A nanobody against a cupin type-2 domain protein

The starting design is a 124-residue nanobody (VHH) for which modelling finds no settled position on its target, a cupin type-2 domain-containing protein from Pseudomonadota. All structures and outcomes here come from computation, and none from an assay.

Target sequence: MSAANLLSPLPTAMPDEIVDTLLQHAALRIERIVSRGQHSAPDFWYDQDQAEWVLLIQGAARLEFAQRMVSLQAGDYLHIAAHEKHRVDWTDPEQDTVWLAVFY

Starting nanobody: QVQLQESGGGLVQAGGSLRLSCTVSGRTSSNHAVGWFRQAAGKGREFVAAMIWSSTSGYHTDSVKGRFTISKDSAKNTMYLQMNSLKPEDTAVYYCAHTGNYRSLYKESYISNWGQGTQVTVSS

Co-folded model of the target and the binder:
């Protein structure tokens, strides 16, 4: 088998985010998410039954929680508890933002 | 390809309840989501609620939060929208919708498949 790379290849056109399931297991799910300017609609909130640990590998983004905004840059990670409402306020349209998300 | 079939619409007085059903058949994966949009007369379709098909995670608009609950019966491959405390402004055709990318649920243009719609009418 060959090693895979989360940062390449990436398509030239990205009308939507790319979401790839990297691992599906009874205990957890791992996804790569790629954004280029996509963000949540103003009234769209994630309310997840699974907790999420998310790492921003490359790029820049801003997450909105009920009472705060969190800006992220490459290397930043955070833990989102189950049912902790959040939305993606902004992702940088000038570069690819690559996320690694673990849901458990 | 995913097939969607809605049921459960009807006429109800304000303050009442209805439960919509959407039976899902065909191939799905962990990235797929199924949800509800609604379209009032003379308006575009707007997002109501959705869930990732492989989990129980849900999403709602602020205007219906606390009144509508989305759920799934995996044994029946059926998603439900429980609508409580209905208001006249909830009157619309409700569409079951499917997308292969759960992060793209918020816009009508990103939807892969639609049901035929079921009318919900809330009288004052």
């Amino acid at each position: 088998m060959s090693a895979a790379n989360l940062l390449s290849p990436l398509p030239t056109a990205m009308p939507d985010e790319i979401v790839d399931t990297l691992l599906q297991h009874a205990a957890l799910r791992i996804e790569r998410i790629v954004s280029r300017g996509q963000h949540s609609a103003p009234d769209f909130w994630y309310d997840q039954d699974q907790a999420e640990w998310v790492l921003l590998i490359q790029g820049a983004a801003r997450l909105e929680f009920a009472q705060r905004m969190v800006s992220l840059q490459a290397g930043d990670y955070l833990h989102i508890a189950a049912h902790e409402k959040h939305r993606v306020d902004w992702t940088d349209p000038e570069q690819d933002t690559v996320w690694l998300a673990v849901f458990y | 390809q995913v097939q969607l079939q809605e049921s459960g619409g009807g006429l109800v007085q304000a303050g009442g309840s209805l439960r919509l059903s959407c039976t899902v058949s065909g191939r799905t994966s962990s990235n797929h989501a199924v949800g509800w949009f609604r379209q009032a007369a003379g308006k575009g379709r707007e997002f109501v609620a959705a869930m990732i098909w492989s989990s129980t995670s849900g999403y709602h608009t602020d205007s219906v939060k606390g009144r509508f609950t989305i759920s799934k019966d995996s044994a029946k491959n059926t998603m439900y929208l429980q609508m409580n405390s209905l208001k006249p402004e909830d009157t619309a055709v409700y569409y079951c919708a499917h997308t292969g990318n759960y992060r793209s649920l918020y816009k009508e243009s990103y939807i892969s498949n639609w049901g035929q719609g079921t009318q919900v009418t809330v009288s004052s």

Residues are numbered sequentially along each chain, not by an antibody scheme. Substitutions are always in the binder, and each variant is built on and compared with the baseline, the best design up to that point.

Upon Y106G, the complex with the target is predicted to form more readily. The binder now has a defined pose, with Gly106 in CDR3 just grazing target Ala41 and Phe44. Glycine offers little contact of its own, so the gain probably comes from removing a bulky ring or letting the loop bend. This variant becomes the baseline.

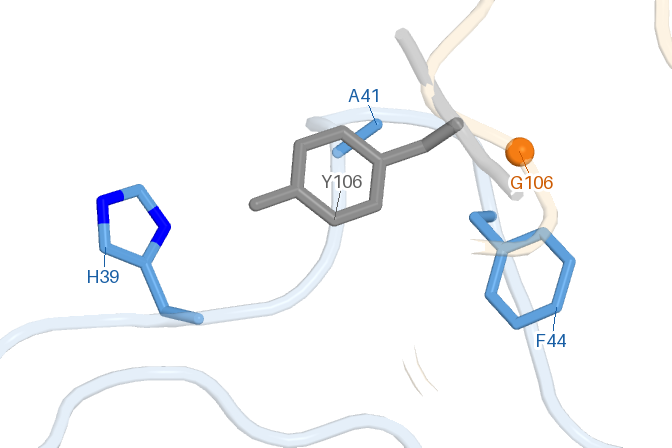
Y106G beside target His39, Ala41 and Phe44, with the old side chain in gray, the new one in orange and target residues in blue. These views use one predicted model apiece and draw its polar contacts as dashes; the text follows the consensus of the predictions, so the two can differ.

S55E/N101H/Y102K yields a binder expected to grip the target far less firmly than the baseline, with no reliable pose. In the baseline, CDR2 Ser55 brushes target Arg29. In CDR3, Asn101 hydrogen-bonds to the backbone of target Glu17, while Tyr102 rests on target Val19 and Glu31 and hydrogen-bonds to the latter. Losing these CDR3 contacts is a plausible cause, though the substitutions cannot be separated. The baseline stays.

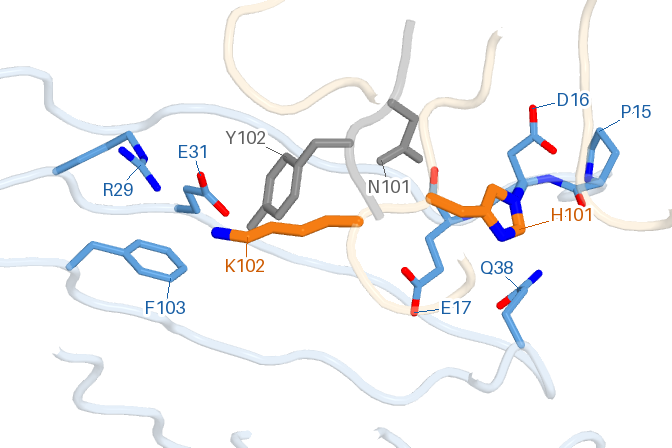
Y102K and N101H near target Asp16, Glu17, Arg29 and Glu31.

For the K107R/Y110K variant, the predicted strength of binding grows. In CDR3, Lys107 hydrogen-bonds to the backbone of target His39 and lies against Ser40. Arginine, with more hydrogen-bond donors, reaches both backbones and rests on target Ala41. Lys110 trades tyrosine's bond to the target Pro15 backbone for packing and a salt bridge with Asp16, although binder Ser104 loses its bond to that aspartate. Either new contact could account for the gain, and both substitutions are kept.

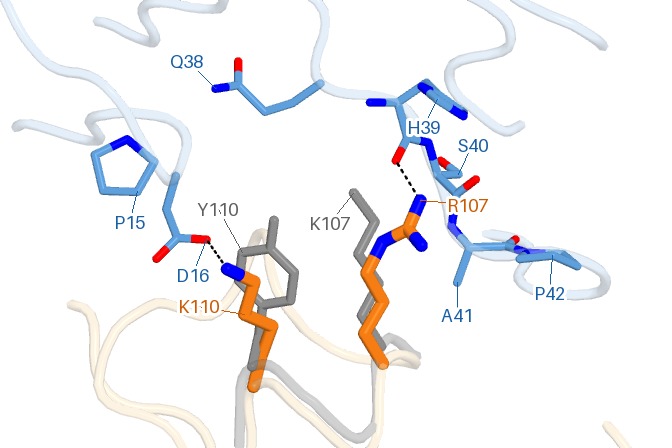
K107R and Y110K with target Pro15, Asp16, His39, Ser40 and Ala41.

For S54D/L105I, the computed call is better. Position 54 in CDR2 has no consistent target contact as serine or aspartate, and position 105 in CDR3 lies against target Phe44 as leucine or isoleucine. Elsewhere, binder Lys110 gains a bond to the target Pro15 backbone and binder Tyr102 leaves target Val19. The contacts give no clear reason for the improvement. Both substitutions join the baseline.

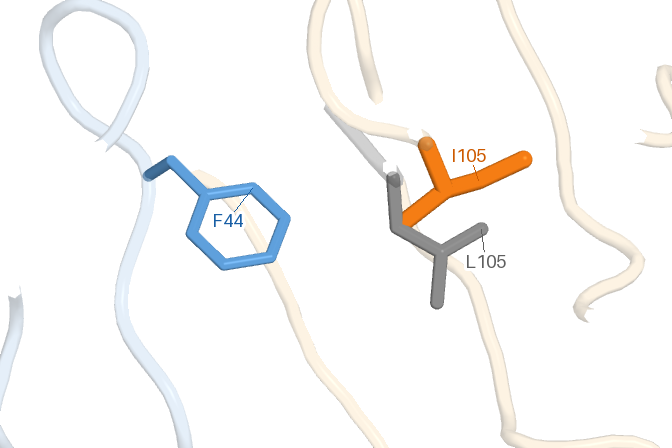
L105I next to target Phe44.

What S57Q/N101R does to predicted binding, relative to the baseline, is reduce it. Ser57 in CDR2 sits against target Gln48 and bonds to the Asp49 backbone, whereas the longer glutamine only skims Asp49 and Gln50. Arg101 gives up asparagine's bond to the target Glu17 backbone for packing and a salt bridge with Asp16, and binder Asn31 loses its bond to target Thr21. The new charge pair apparently does not repay the lost hydrogen bonds, and the variant is dropped.

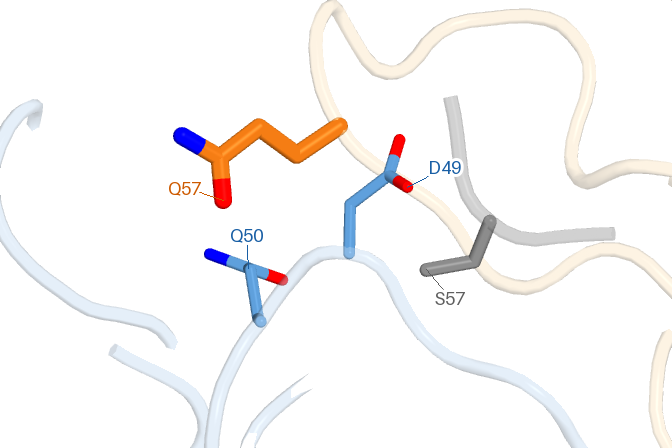
S57Q near target Asp49 and Gln50, with the old binder superimposed on the new pose.

Upon I52Y/G58F/T99A, the modelled complex forms more readily. Ile52 in CDR2 has no lasting contact, but tyrosine packs against and hydrogen-bonds to both target Arg29 and Glu31, a job suited to a ring tipped with a hydroxyl. Phe58 keeps glycine's backbone-to-backbone bond with target Asp47, and CDR3 position 99 stays off the target. Binder Tyr102 gains packing on target Tyr46, while binder Lys110 loses its salt bridge. Tyr52 is the likeliest contributor, though it is not tested alone. All three are carried forward.

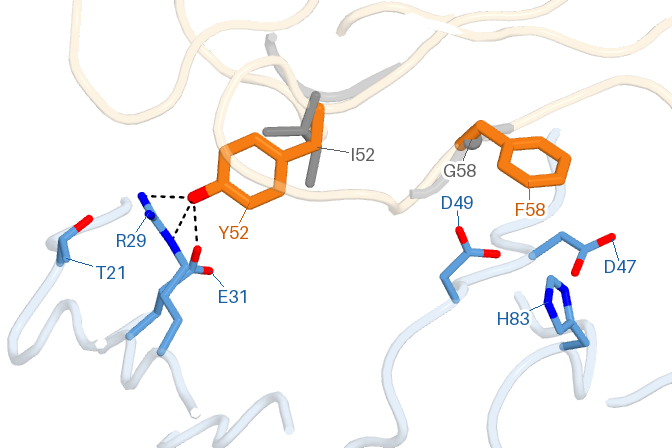
G58F and I52Y with target Arg29, Glu31, Asp47 and Asp49.

S30D/T56S yields a binder predicted to grip about as firmly as the baseline. Position 30 in CDR1 makes no regular contact either way. In CDR2, Ser56 keeps threonine's packing on target Asp49 and adds a hydrogen bond to it. Binder Tyr52 loses its packing on target Glu31, and binder Asp62 its packing on target Trp45. These shifts may cancel, and the baseline is unchanged.

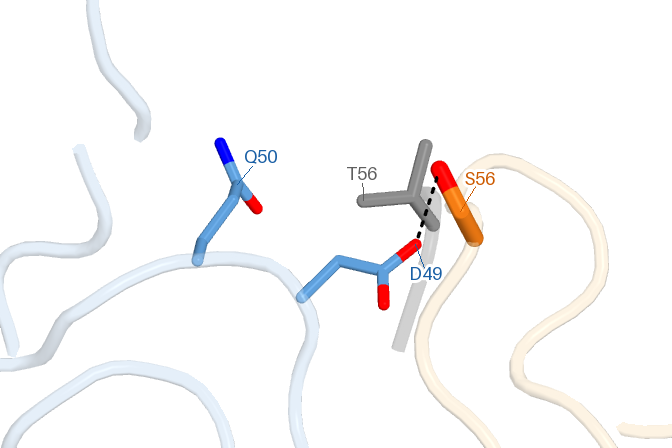
T56S beside target Asp49 and Gln50.

For the N31P/S104R variant, the computed strength of binding shrinks sharply. Asn31 in CDR1 hydrogen-bonds to target Thr21, Arg29 and the backbone of Val19. Proline has no donor and keeps only the packing on Val19. In CDR3, Arg104 replaces serine's bond to target Asp16, present again in this baseline, with a salt bridge, and also reaches target Gln38 and the His39 backbone. Binder Tyr52 loses its bond to target Arg29 and, like binder Asp62, some packing. The broken polar network around Asn31 probably outweighs the additions, and neither substitution is kept.

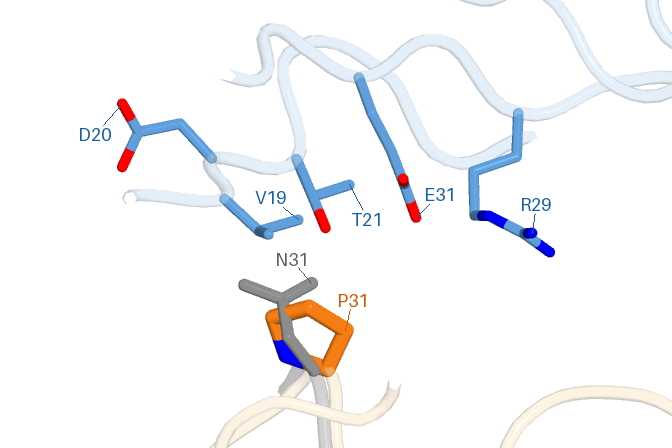
N31P facing target Val19, Thr21, Arg29 and Glu31.

For R103K, the predicted call is much worse. Arg103 in CDR3 lies across target Glu17, Val19 and Ile33 and forms a salt bridge with Glu17. Lysine keeps the packing but hydrogen-bonds to target Tyr46 in place of that bridge, and binder Asn31 and Tyr52 both lose their bonds to target Arg29. Since the charge is unchanged, the site seems to need the reach and shape of arginine's guanidinium group. Arg103 stays.

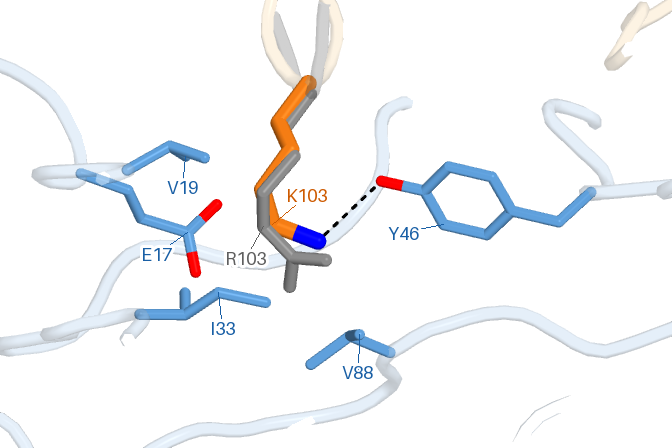
R103K among target Glu17, Val19, Ile33 and Tyr46.

What D54P/N101Y does to modelled binding is reduce it greatly. Asp54 grazes target Arg29 in this baseline, and proline loses that touch. Asn101 now bonds to target Asp16 as well as the Glu17 backbone, while tyrosine merely leans on Asp16. Binder Lys110 regains its salt bridge, but binder Asn31 and Tyr52 lose their bonds to target Arg29. Either a stiffened CDR2 or the missing asparagine bonds could be responsible. The variant is discarded.

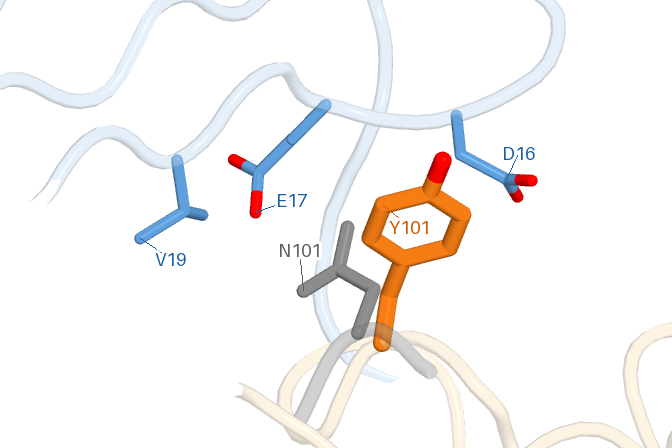
N101Y near target Asp16, Glu17 and Val19.

Upon G106P/R107L, the complex is predicted to form far less readily, and no dependable pose remains. Proline restricts the backbone where glycine passes close to target Ala41 and Phe44. Leucine's side chain cannot supply arginine's bonds to the target His39 and Ser40 backbones. Either change could unseat CDR3, and the baseline stands.

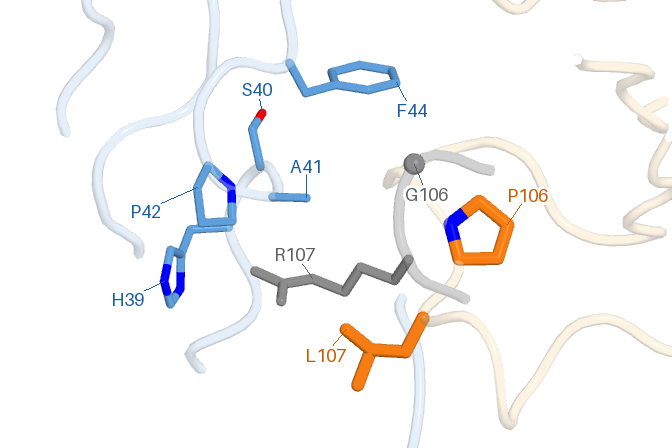
R107L and G106P near target His39, Ser40, Ala41 and Phe44, with the variant superimposed on the earlier design's pose.

G100K yields a binder expected to grip about as firmly as the baseline. Neither residue at this CDR3 position keeps contact with the target, which probably explains why a long charged side chain is tolerated. Binder Tyr52 loses its packing on target Glu31 at no evident cost. Gly100 is retained.

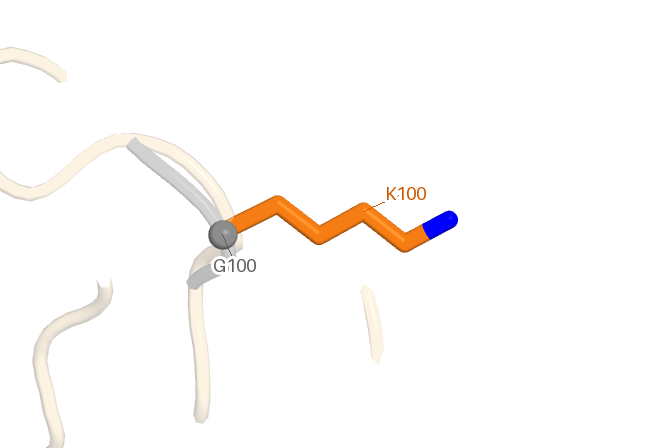
G100K, with no target residue close enough to be drawn.

For the R103H/I105L variant, the predicted strength of binding falls steeply, and the binder has no settled position. Histidine is shorter than arginine and mostly uncharged, so it is a poor partner for target Glu17. Leu105 lies against target Phe44 in earlier baselines, which makes position 103 the likelier cause. Neither substitution is adopted.

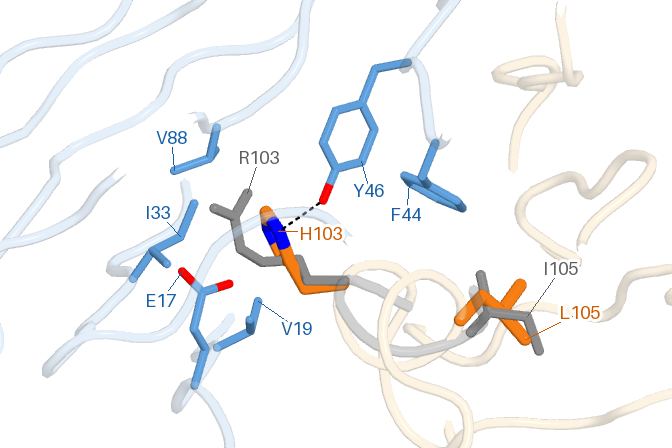
R103H and I105L with target Glu17, Val19, Ile33 and Phe44.

For T56V/Y59D/R103Y, the computed call is much worse, again without a trustworthy pose. In CDR2, valine removes a hydroxyl beside target Asp49, and aspartate replaces the Tyr59 ring that packs against target Phe44 and Tyr46. Tyr103 cannot form the salt bridge to target Glu17. The loss of aromatic packing and of the charge pair may both matter. The baseline is kept.

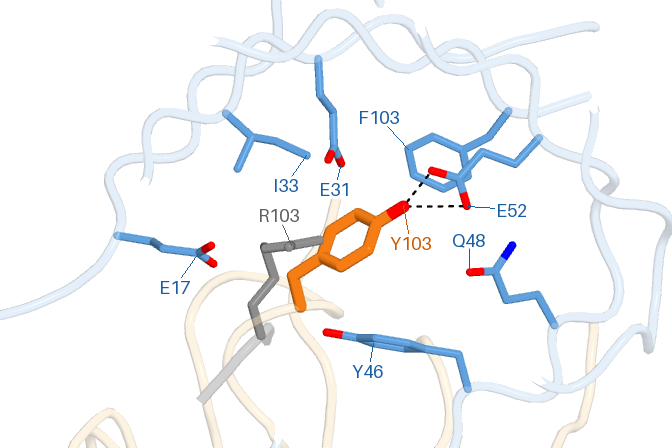
R103Y near target Glu17, Glu31, Ile33 and Tyr46.

What N101D does to predicted binding is reduce it drastically, leaving no defined pose. Aspartate is about the size of asparagine, but it lacks the amide donor available for bonding to target Asp16 and the Glu17 backbone. It also brings a negative charge next to these acidic residues. Together with the earlier variants here, this suggests a need for a small, neutral hydrogen-bond donor. Asn101 stays.

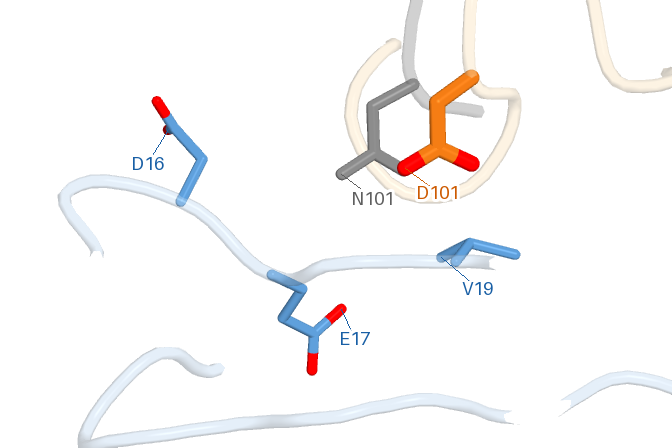
N101D beside target Asp16, Glu17 and Val19.

Upon K110D, the modelled complex forms less readily. Lys110 bonds to the target Pro15 backbone and lies along Asp16, whereas aspartate makes no lasting contact, probably because it is short and repelled by Asp16. Binder Asn31 and Tyr52 also lose their bonds to target Arg29. Lysine is retained.

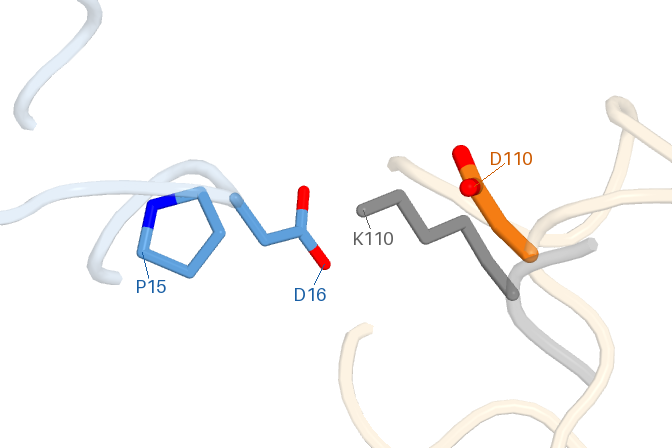
K110D near target Pro15 and Asp16.

F58N yields a binder predicted to grip about as firmly as the baseline. The backbone bond from position 58 moves from target Asp47 to Asp49, against which the asparagine also packs. Binder Ser57 comes off target Gln48, binder His60 loses its backbone bond with target Trp45, and binder Tyr52 loses its packing on target Glu31. The phenyl ring appears dispensable, but with no gain the baseline stays.

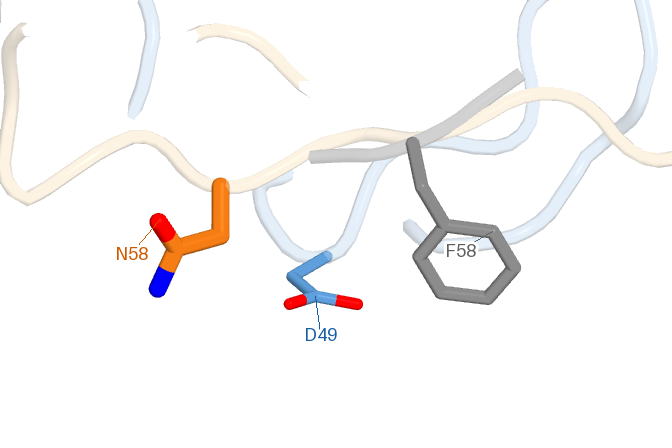
F58N at target Asp49, with the old binder superimposed on the new pose.

For the F58K/R107N/K110Y variant, the expected strength of binding shrinks. Lys58 only brushes target Asp47, losing the backbone bond. The shorter Asn107 keeps contact with target His39 and Ala41 but loses the bond to Ser40. Tyr110 packs on target Asp16 and Gln38 and bonds to the His39 backbone instead of Pro15. Binder Asn101 and Gly106 gain contacts with target Val19 and Ala41, respectively, but binder Asn31 and Tyr52 lose hold of target Arg29. The losses apparently dominate, and the variant is set aside.

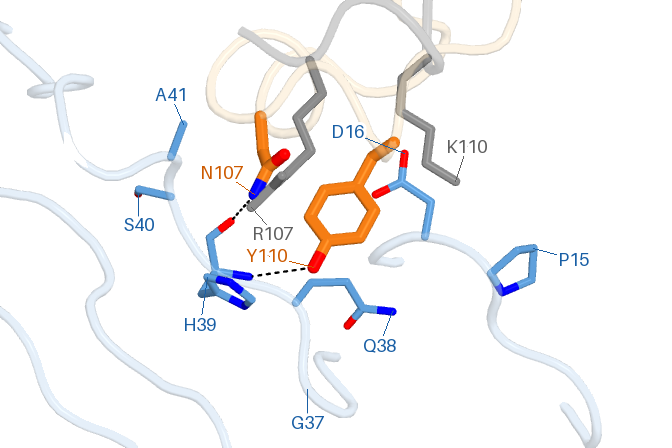
K110Y and R107N with target Pro15, Asp16, Gln38, His39, Ser40 and Ala41.

The best design overall is the baseline that carries I52Y/S54D/G58F/T99A/L105I/Y106G/K107R/Y110K. It is predicted to bind far better than the start, with a confidently modelled interface.

Final nanobody: QVQLQESGGGLVQAGGSLRLSCTVSGRTSSNHAVGWFRQAAGKGREFVAAMYWDSTSFYHTDSVKGRFTISKDSAKNTMYLQMNSLKPEDTAVYYCAHAGNYRSIGRESKISNWGQGTQVTVSS

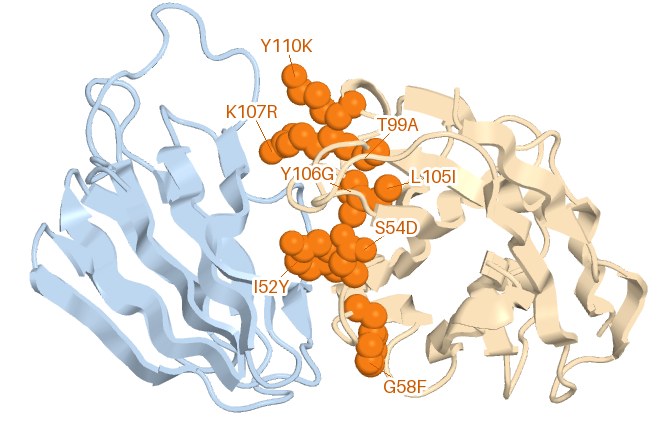
The whole final complex, with the target in pale blue, the binder in pale orange and side chains that differ from the start as orange spheres.

Against this target, the predictions favor a CDR3 that presents well-placed hydrogen-bond donors and positive charge to the acidic Asp16 and Glu17. The clearest preferences, each supported by a single substitution, are arginine at binder position 103, neutral asparagine at 101, lysine over aspartate at 110 and glycine over tyrosine at 106. Binder Arg107 suits the backbone of target His39 and Ser40, although it is only varied alongside other positions.

The models also favor side chains that both pack and hydrogen-bond around target Arg29 and Glu31, as binder Asn31, Tyr52 and Tyr102 do. Lost bonds to Arg29 repeatedly accompany weaker predicted binding. Target Phe44 is covered by aromatic or hydrophobic binder residues, namely Phe47, Tyr59 and Ile105, while binder Phe58 and framework His60 pair through their backbones with target Asp47 and Trp45. Binder positions 30, 56, 58 and 100 tolerate the changes S30D/T56S, F58N and G100K. The predictions disfavor acidic residues facing target Asp16, any of the tested replacements for binder Asn101 or Arg103, and variants that put proline at binder position 31, 54 or 106. They also suggest that a new salt bridge is a poor trade when it comes at the cost of established hydrogen bonds.